# Reading a Nanobody Interface on a DUF4312 Family Protein

The target is a DUF4312 family protein from Bacillota, possibly one domain of it.

Target: MTERQCMETIKREFIIESSGRSKEEAIGSIFEKLRKQTYYEIEGTVLHMEPLEVYNVSEHKKEHTEKFLWLFMPRNKAEYTLKLKIIVLIKYIPN

Starting binder, a nanobody numbered straight along its chain: QVQLVESGGGSAQPGGSLRLSCAVSGSIRRIATMGWFRQAPGKQRELVARIITRLGKINYADSVKGRFTISRDNGWNTVYLQSNSLKPEDSAVYYCNVLITYNGGTIEVIYWGQGTQVTVSS

Modelled complex:
């Protein structure tokens, strides 16, 4: 057998903060940042990224009432800020 | 990619000294903290010393205050731990740890060294 294994596997620990109008949106934004950071950092071709462990470091919900035509229609708006610690398995082929 | 290279571990007698080094290299943006953790068999990994680079603040574990000194080398991204008055209870694997920030601080990446053994005779 003369083939050579050329894939590398590493784990990396990230702490990423992002915000959204919902917890789901903030999570999505965090994972978008995670993907971009992985591609920036890895010197090679990323084949697979898998979140192995996810921890809630902090979350904060900020609400305020907007009162447009304020005597008649108050509205609550929310901003969710979420910070996650994520351990990611990354499989890639080095340059 | 960021790489951490530890050195300086080994054996010592009680009351002796060792100097640990950790060189950080690679695609480095902003190092927010540099430090040392240790783990003895059967125990959890614990902080030994940390430098918060922006503020120049140094934190030590109570168990090493007055005996250990953390420092760094300007320009080489190297952190040191001068470990004096060593005791058998200081025996552990010592890990270099750095936290590097990206994207205006909203992304932090934590890197660990492979560890270096420190053994103090009983």
């Amino acid at each position: 057998m003369t083939e050579r294994q050329c894939m590398e596997t590493i784990k990396r620990e990230f702490i990423i903060e992002s915000s959204g109008r919902s917890k789901e949106e903030a999570i999505g934004s965090i994972f978008e940042k995670l993907r971009k950071q992985t591609y920036y950092e890895i010197e090679g071709t990323v084949l697979h990224m898998e979140p192995l462990e996810v921890y809630n470091v902090s979350e904060h919900k900020k609400e305020h009432t907007e009162k447009f035509l304020w005597l008649f229609m108050p509205r609550n708006k929310a901003e969710y800020t979420l910070k996650l610690k994520i351990i990611v398995l990354i499989k890639y082929i080095p340059n | 990619q960021v790489q951490l290279v530890e050195s300086g571990g080994g054996s010592a007698q009680p009351g002796g000294s060792l100097r640990l080094s950790c060189a950080v290299s690679g695609s480095i943006r902003r190092i927010a903290t540099m430090g040392w953790f240790r783990q003895a068999p059967g125990k959890q990994r614990e902080l030994v010393a940390r430098i918060i680079t922006r503020l120049g603040k140094i934190n030590y574990a109570d168990s090493v205050k007055g005996r250990f000194t953390i420092s760094r080398d300007n320009g080489w991204n190297t952190v040191y731990l001068q470990s004096n008055s060593l005791k058998p209870e200081d025996s552990a694997v010592y890990y270099c740890n750095v936290l590097i920030t990206y994207n205006g601080g909203t992304i932090e990446v934590i890197y660990w060294g492979q560890g270096t053994q420190v053994t103090v005779s009983s």

The structures here, and every gain or loss in binding, are a computer model's predictions; nobody has measured them.

## Round 1: R29S, N103S, I107Y

Arg29, in the binder's CDR1, hydrogen-bonded to the target's Tyr40. In CDR3, Asn103 only grazed the target's Lys33, while Ile107 packed against Ile16, Lys33 and Gln37.

R29S with N103S and I107Y, predicted call: far worse. The starting design stayed the incumbent. The model could not place the new side chains reliably, so their contacts are unknown. Tyrosine is much bulkier than isoleucine, which may have counted against it at 107, but the three mutations were not separated.

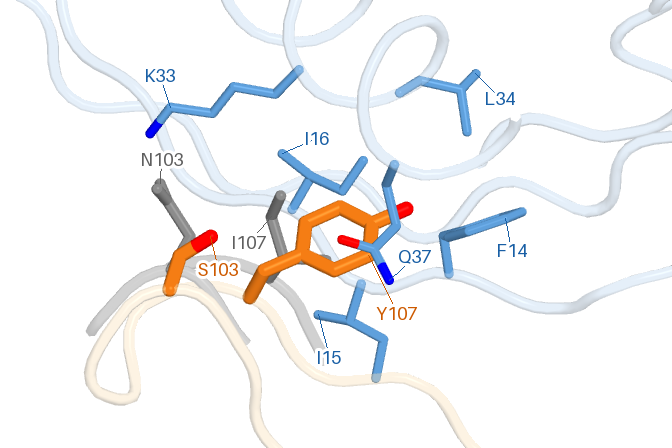
I107Y and N103S laid onto the earlier pose, with old side chains gray, new ones orange and target residues, including Ile16, Lys33 and Gln37, blue. The close-ups each come from a single predicted structure, whose polar contacts are dashed; the description keeps to bonds found in a majority of the models.

## Round 2: I107W, V109E

Ile107 was mutated again, this time alongside Val109, a CDR3 neighbor that packed on the target's Arg12 and Phe14.

Logged I107W and V109E. Predicted affinity for the target: worsened, by a wide margin. The incumbent stood. Again no trustworthy placement emerged for either residue. Tryptophan's size is a plausible problem at 107, though the glutamate at 109 may share the blame.

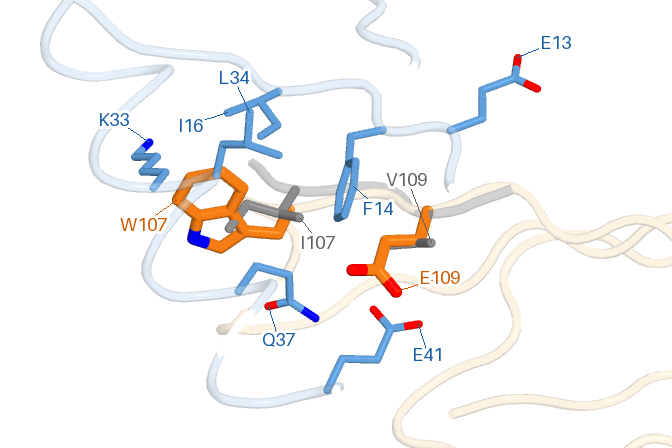
I107W and V109E laid onto the earlier pose, near the target's Phe14, Ile16, Lys33 and Gln37.

## Round 3: R29N, I107M, Y111K

Arg29 and Ile107 still had the contacts described in round 1. Tyr111, near the end of CDR3, packed on the target's Arg12 and Glu41 and hydrogen-bonded to Glu41.

After R29N, I107M and Y111K, the binder was predicted to hold on to the target far more loosely than the incumbent, which was kept. The new contacts could not be resolved. Lysine lacks tyrosine's aromatic ring, a possible loss at 111, but this round cannot isolate it.

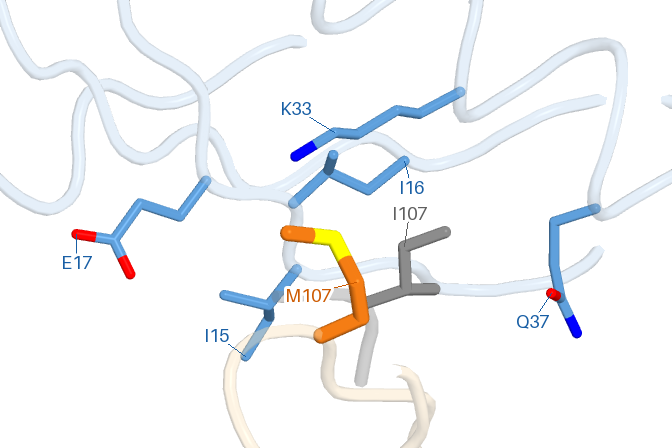
I107M laid onto the earlier pose, near the target's Ile16, Glu17, Lys33 and Gln37.

## Round 4: S27D, N103I, Y111F

Ser27 in CDR1 made only slight contact with the target's Glu43, and Asn103 was similarly marginal at Lys33. Tyr111 had both its packing and its hydrogen bond to Glu41.

S27D, N103I and Y111F together, predicted call: far worse. The incumbent did not change. Phe111 still packed on Arg12 and Glu41, but without a hydroxyl it could not keep the hydrogen bond, a likely part of the loss. Asp27 and Ile103 made no steady contact, and the binder's unmutated Thr106 lost its hydrogen bond to Lys33.

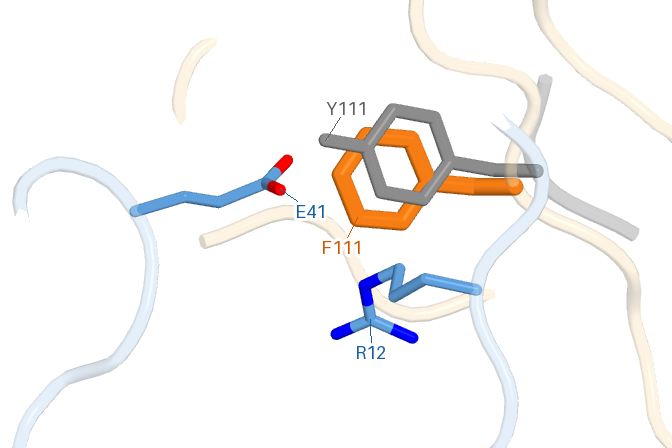
Y111F beside the target's Arg12 and Glu41.

## Round 5: T106H, E108M

Both CDR3 residues paired with a target strand through backbone hydrogen bonds: Thr106 with Glu17, and Glu108 with Ile15. Thr106 also hydrogen-bonded to Lys33, and Glu108 packed on Ile15.

Logged T106H and E108M. Predicted affinity for the target: much worsened. The starting design remained the incumbent. With neither new side chain placed reliably, the contacts offer no explanation.

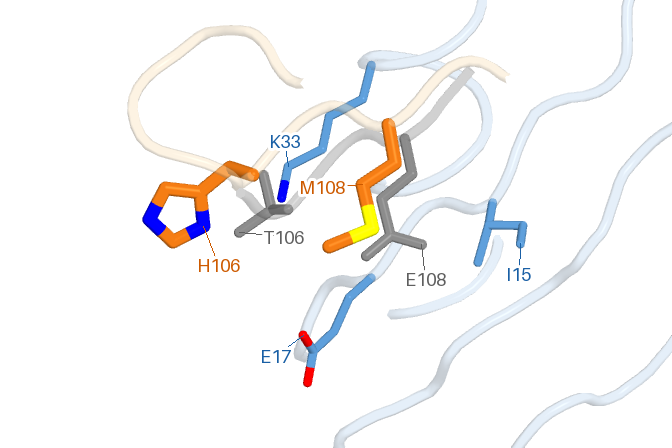
T106H and E108M laid onto the earlier pose, near the target's Ile15, Glu17 and Lys33.

## Round 6: T106L, E108Y

The same two positions changed again, from the same starting contacts.

After T106L and E108Y, the binder was predicted to hold on to the target more tightly than the incumbent did, so this design was carried forward. Both backbone pairings survived. Leu106 packed on Glu17 in place of the old hydrogen bond to Lys33, and Tyr108 packed on Ile15. Tyrosine's broad aromatic ring probably suits that nonpolar neighbor, though the two mutations were never split. Elsewhere, Tyr102 gained a hydrogen bond to Glu41 and Val109 packed on Glu41, while Tyr111 kept its hydrogen bond there but lost its packing.

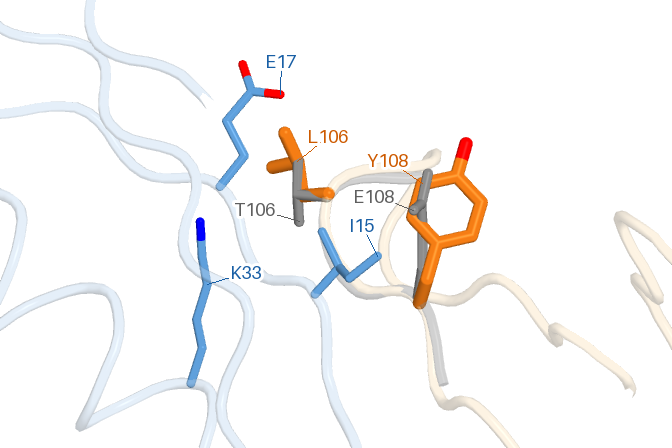
T106L and E108Y near the target's Ile15, Glu17 and Lys33.

## Round 7: Y102K, L106R, Y108Q

In the new incumbent, Tyr102 in CDR3 packed on the target's Gln37 and Tyr40 and hydrogen-bonded to Glu41. Leu106 and Tyr108 had the contacts just described.

Y102K, L106R and Y108Q, predicted call: worse. The round 6 design stayed in place. Arg106 and Gln108 kept their backbone pairings, and Gln108 still packed on Ile15. But Arg106 sat close to Lys33, where like charges probably repelled. Lys102 kept only the Gln37 packing, and Gln1, at the start of the binder's framework, lost its backbone hydrogen bond to Glu43.

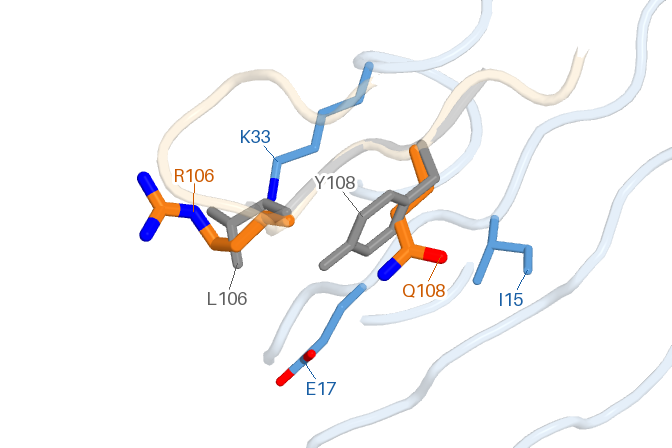
L106R and Y108Q near the target's Ile15, Glu17 and Lys33.

## Round 8: I107Y, V109H, Y111E

Ile107 still packed on Ile16, Lys33 and Gln37. Val109 now touched Arg12, Phe14, Gln37 and Glu41, and Tyr111 packed on Arg12 and hydrogen-bonded to Glu41.

Logged I107Y, V109H and Y111E. Predicted affinity for the target: worsened heavily. The incumbent was retained. None of the three could be placed with confidence. A glutamate at 111 would bring a negative charge toward the target's Glu41, one likely cost among several possible ones.

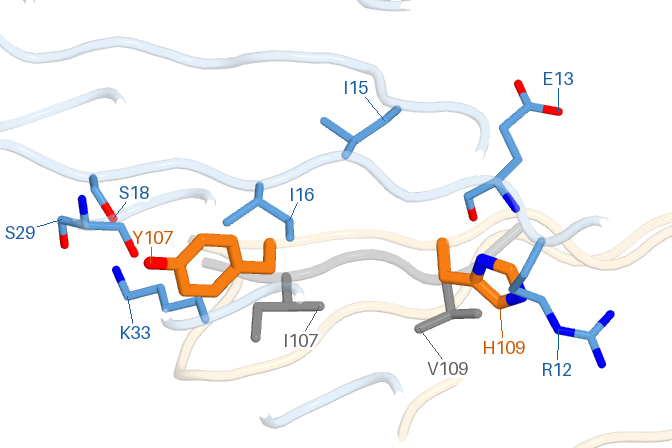
I107Y and V109H laid onto the earlier pose, near the target's Arg12, Glu13, Ile16 and Lys33.

## Round 9: I107L, Y111L

Here both replacements were leucine, at two positions whose incumbent contacts were unchanged from round 8.

After I107L and Y111L, the binder was predicted to hold on to the target more loosely than the incumbent, which was kept. Leu107 preserved all three packing contacts. Leu111 still packed on Arg12 but, having no hydroxyl, lost the hydrogen bond to Glu41, which probably hurt. Tyr102 lost its bond to Glu41 too. New hydrogen bonds from Gln1 to Tyr92 and from Arg29 to Tyr40 did not make up the difference.

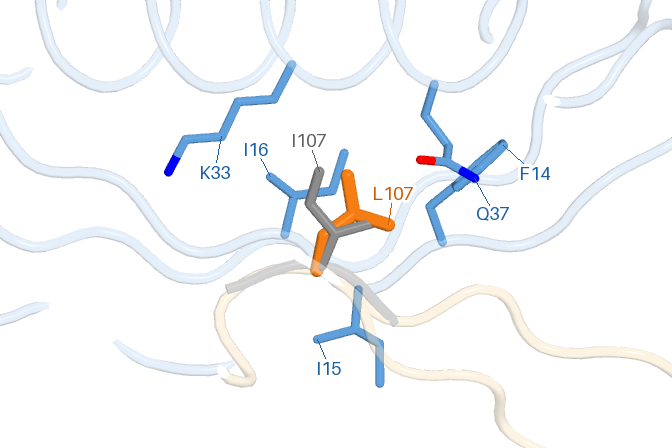
I107L near the target's Ile16, Lys33 and Gln37.

## Round 10: S27E, I107R, V109Y

Ser27 had no steady contact in this incumbent. Ile107 and Val109 retained their packing.

S27E, I107R and V109Y, predicted call: far worse. The round 6 design remained the incumbent. The model gave no dependable position for the new residues. Arginine at 107 would put positive charge near Lys33, a probable clash of like charges, but the other mutations may also have contributed.

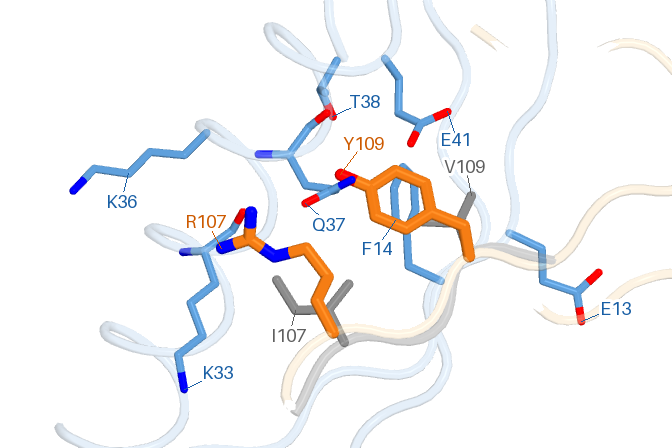
I107R and V109Y laid onto the earlier pose, near the target's Phe14, Lys33, Gln37 and Glu41.

## Round 11: Y102W, Y108M, V109H

Tyr102 contacted Gln37, Tyr40 and Glu41; Tyr108 paired with and packed on Ile15; Val109 sat among Arg12, Phe14, Gln37 and Glu41.

Logged Y102W, Y108M and V109H. Predicted affinity for the target: worsened by a large margin. No change of incumbent followed. The new contacts remain unknown. Histidine is larger and more polar than valine, perhaps a poor match beside Phe14, but the result belongs to all three mutations.

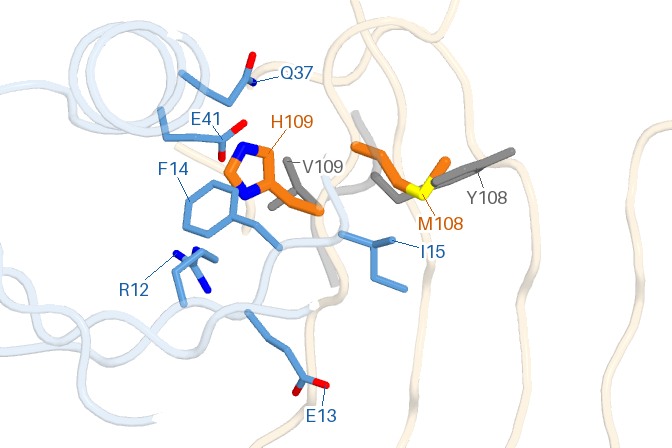
Y108M and V109H laid onto the earlier pose, near the target's Arg12, Phe14, Ile15 and Gln37.

## Round 12: I100K, N103D, I110V

Ile100, early in CDR3, made no steady contact, and Asn103 merely brushed Lys33. Ile110 shared a backbone hydrogen bond with Glu13 and packed on Glu13 and Ile15.

After I100K, N103D and I110V, the binder was predicted to hold on to the target more tightly than the incumbent, and it took over that role. Asp103 formed a salt bridge with Lys33, an attraction of opposite charges that likely helped. Val110 preserved every contact of Ile110, while Lys100 still had no steady partner. Gln1 lost its backbone hydrogen bond to Glu43. No variant isolates any one mutation's share.

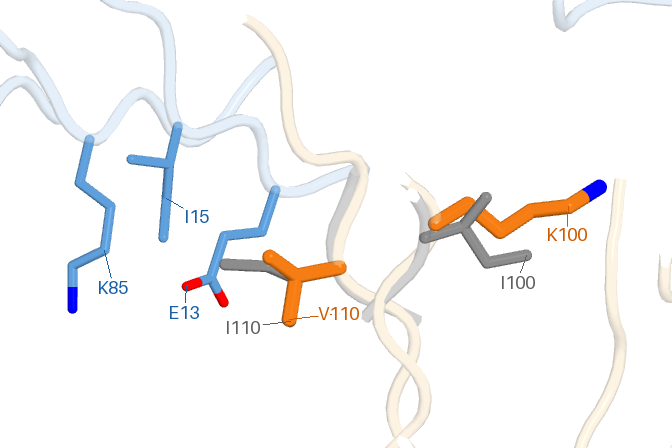
I110V and I100K, with the target's Glu13, Ile15 and Lys85 drawn.

## Round 13: I107N, V110L

Ile107 packed on Ile16, Lys33 and Gln37, and Val110 paired with Glu13 while packing on Glu13 and Ile15.

I107N with V110L, predicted call: far worse. The round 12 design was kept. Leu110 retained its contacts. Asn107 lost its packing on Lys33 but hydrogen-bonded to the backbone of Glu17, while Leu106 lost all its contact with Glu17. Asparagine's polar side chain is probably a weaker packing partner for Ile16 than isoleucine. Extra contacts from Gln1 to Glu43 and Tyr92 did not rescue the prediction.

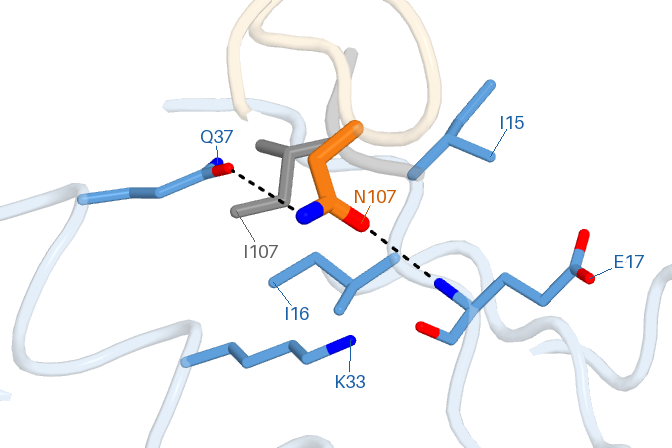
I107N near the target's Ile16, Glu17, Lys33 and Gln37.

## Round 14: Y102I, D103S, I107P

Tyr102 packed on Gln37 and Tyr40, Asp103 held its salt bridge with Lys33, and Ile107 had its usual packing.

Logged Y102I, D103S and I107P. Predicted affinity for the target: sharply worsened. The incumbent survived. Ile102 kept its packing, but uncharged Ser103 could not maintain the salt bridge, a likely cost. Pro107 touched only Ile16. Leu106 also lost its backbone pairing with Glu17, and Tyr108 its packing on Ile15, despite new hydrogen bonds from Gln1.

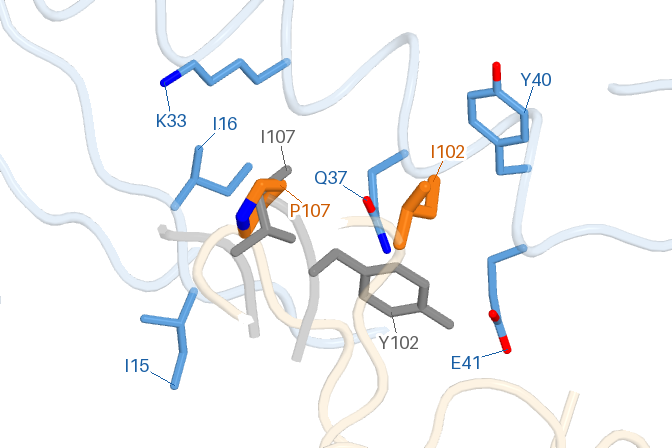
I107P and Y102I near the target's Ile16, Lys33, Gln37 and Tyr40.

## Round 15: Y102N, L106M, Y111P

Tyr102 packed on Gln37 and Tyr40, Leu106 paired with and packed on Glu17, and Tyr111 packed on Arg12 and hydrogen-bonded to Glu41.

After Y102N, L106M and Y111P, the binder was predicted to hold on to the target much more loosely than the incumbent, which stayed put. The replacements had no reliable modelled contacts. Two aromatic side chains were gone, perhaps part of the penalty, though methionine's effect cannot be separated.

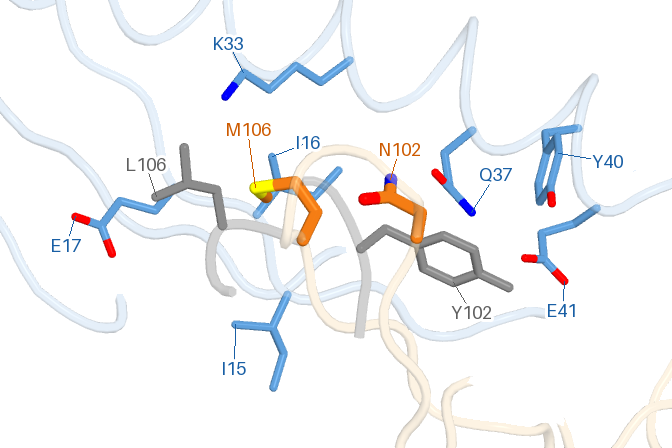
L106M and Y102N laid onto the earlier pose, near the target's Glu17, Lys33, Gln37 and Tyr40.

## Round 16: I52E, K57E, L99I

Ile52 and Lys57 in CDR2, and Leu99 at the start of CDR3, all lacked steady target contacts.

I52E, K57E and L99I, predicted call: better. This design became the incumbent. The new residues still did not steadily touch the target. Gln1, however, gained a backbone pairing with Glu41, as well as packing and a side-chain hydrogen bond to Glu43's backbone. How the mutations led to this is not clear from the contacts.

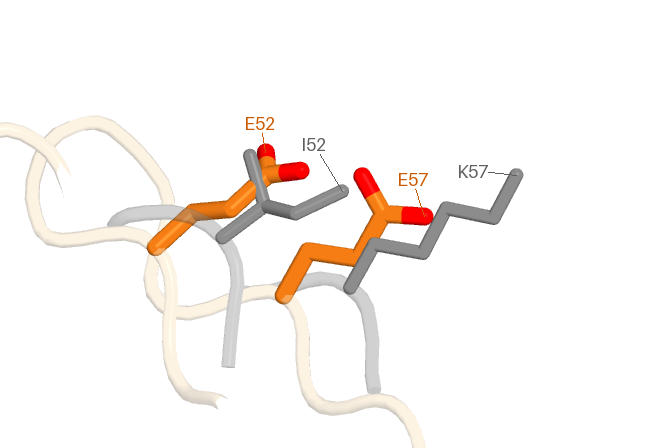
I52E and K57E, with no target residue close enough to be drawn.

## The final design

The round 16 design was the best overall, predicted to bind far better than the start.

Final binder: QVQLVESGGGSAQPGGSLRLSCAVSGSIRRIATMGWFRQAPGKQRELVARIETRLGEINYADSVKGRFTISRDNGWNTVYLQSNSLKPEDSAVYYCNVIKTYDGGLIYVVYWGQGTQVTVSS

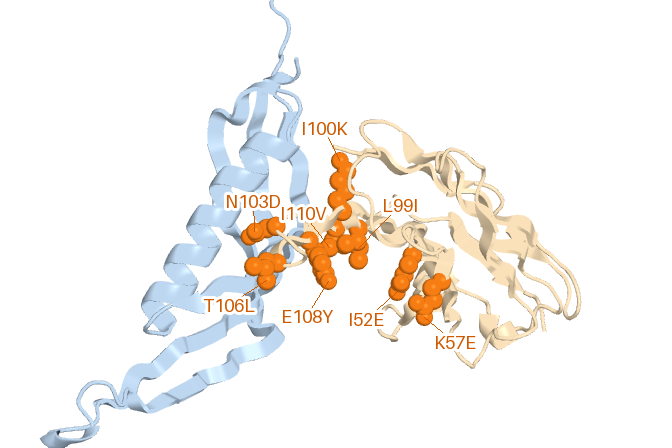
The whole final complex, with the target pale blue, the binder pale orange and side chains that differ from the start shown as orange spheres.

## What this target wants from a binder

The predictions favor a CDR3 that runs along the target's strand from Arg12 to Glu17. Backbone pairings from positions 106, 108 and 110 support it, with side chains filling the space between.

At 107, they favor isoleucine. Every replacement tried there accompanied a loss, even leucine, which kept the same contacts; other mutations were always present, so the penalty for each is uncertain. Valine at 109 has similar support: glutamate, histidine and tyrosine all appeared in losing combinations. At 110, valine and isoleucine made the same contacts.

Leucine at 106 and tyrosine at 108 arrived together in a gain, and later replacements at each came with losses. Tyrosine also looks best at 102 and 111, where it can combine packing with a hydrogen bond to Glu41.

Charge should complement the target. Aspartate at 103 can pair with Lys33, and in the final model Lys100 forms a salt bridge with Glu41. Positive charge at 106 or 107, near Lys33, and negative charge at 111, near Glu41, are best avoided. Gln1 can add contacts at Glu41, Glu43 and Tyr92, but such gains did not offset a disrupted CDR3. Finally, residues away from the interface deserve attention too: the last gain came without steady contacts from any mutated residue.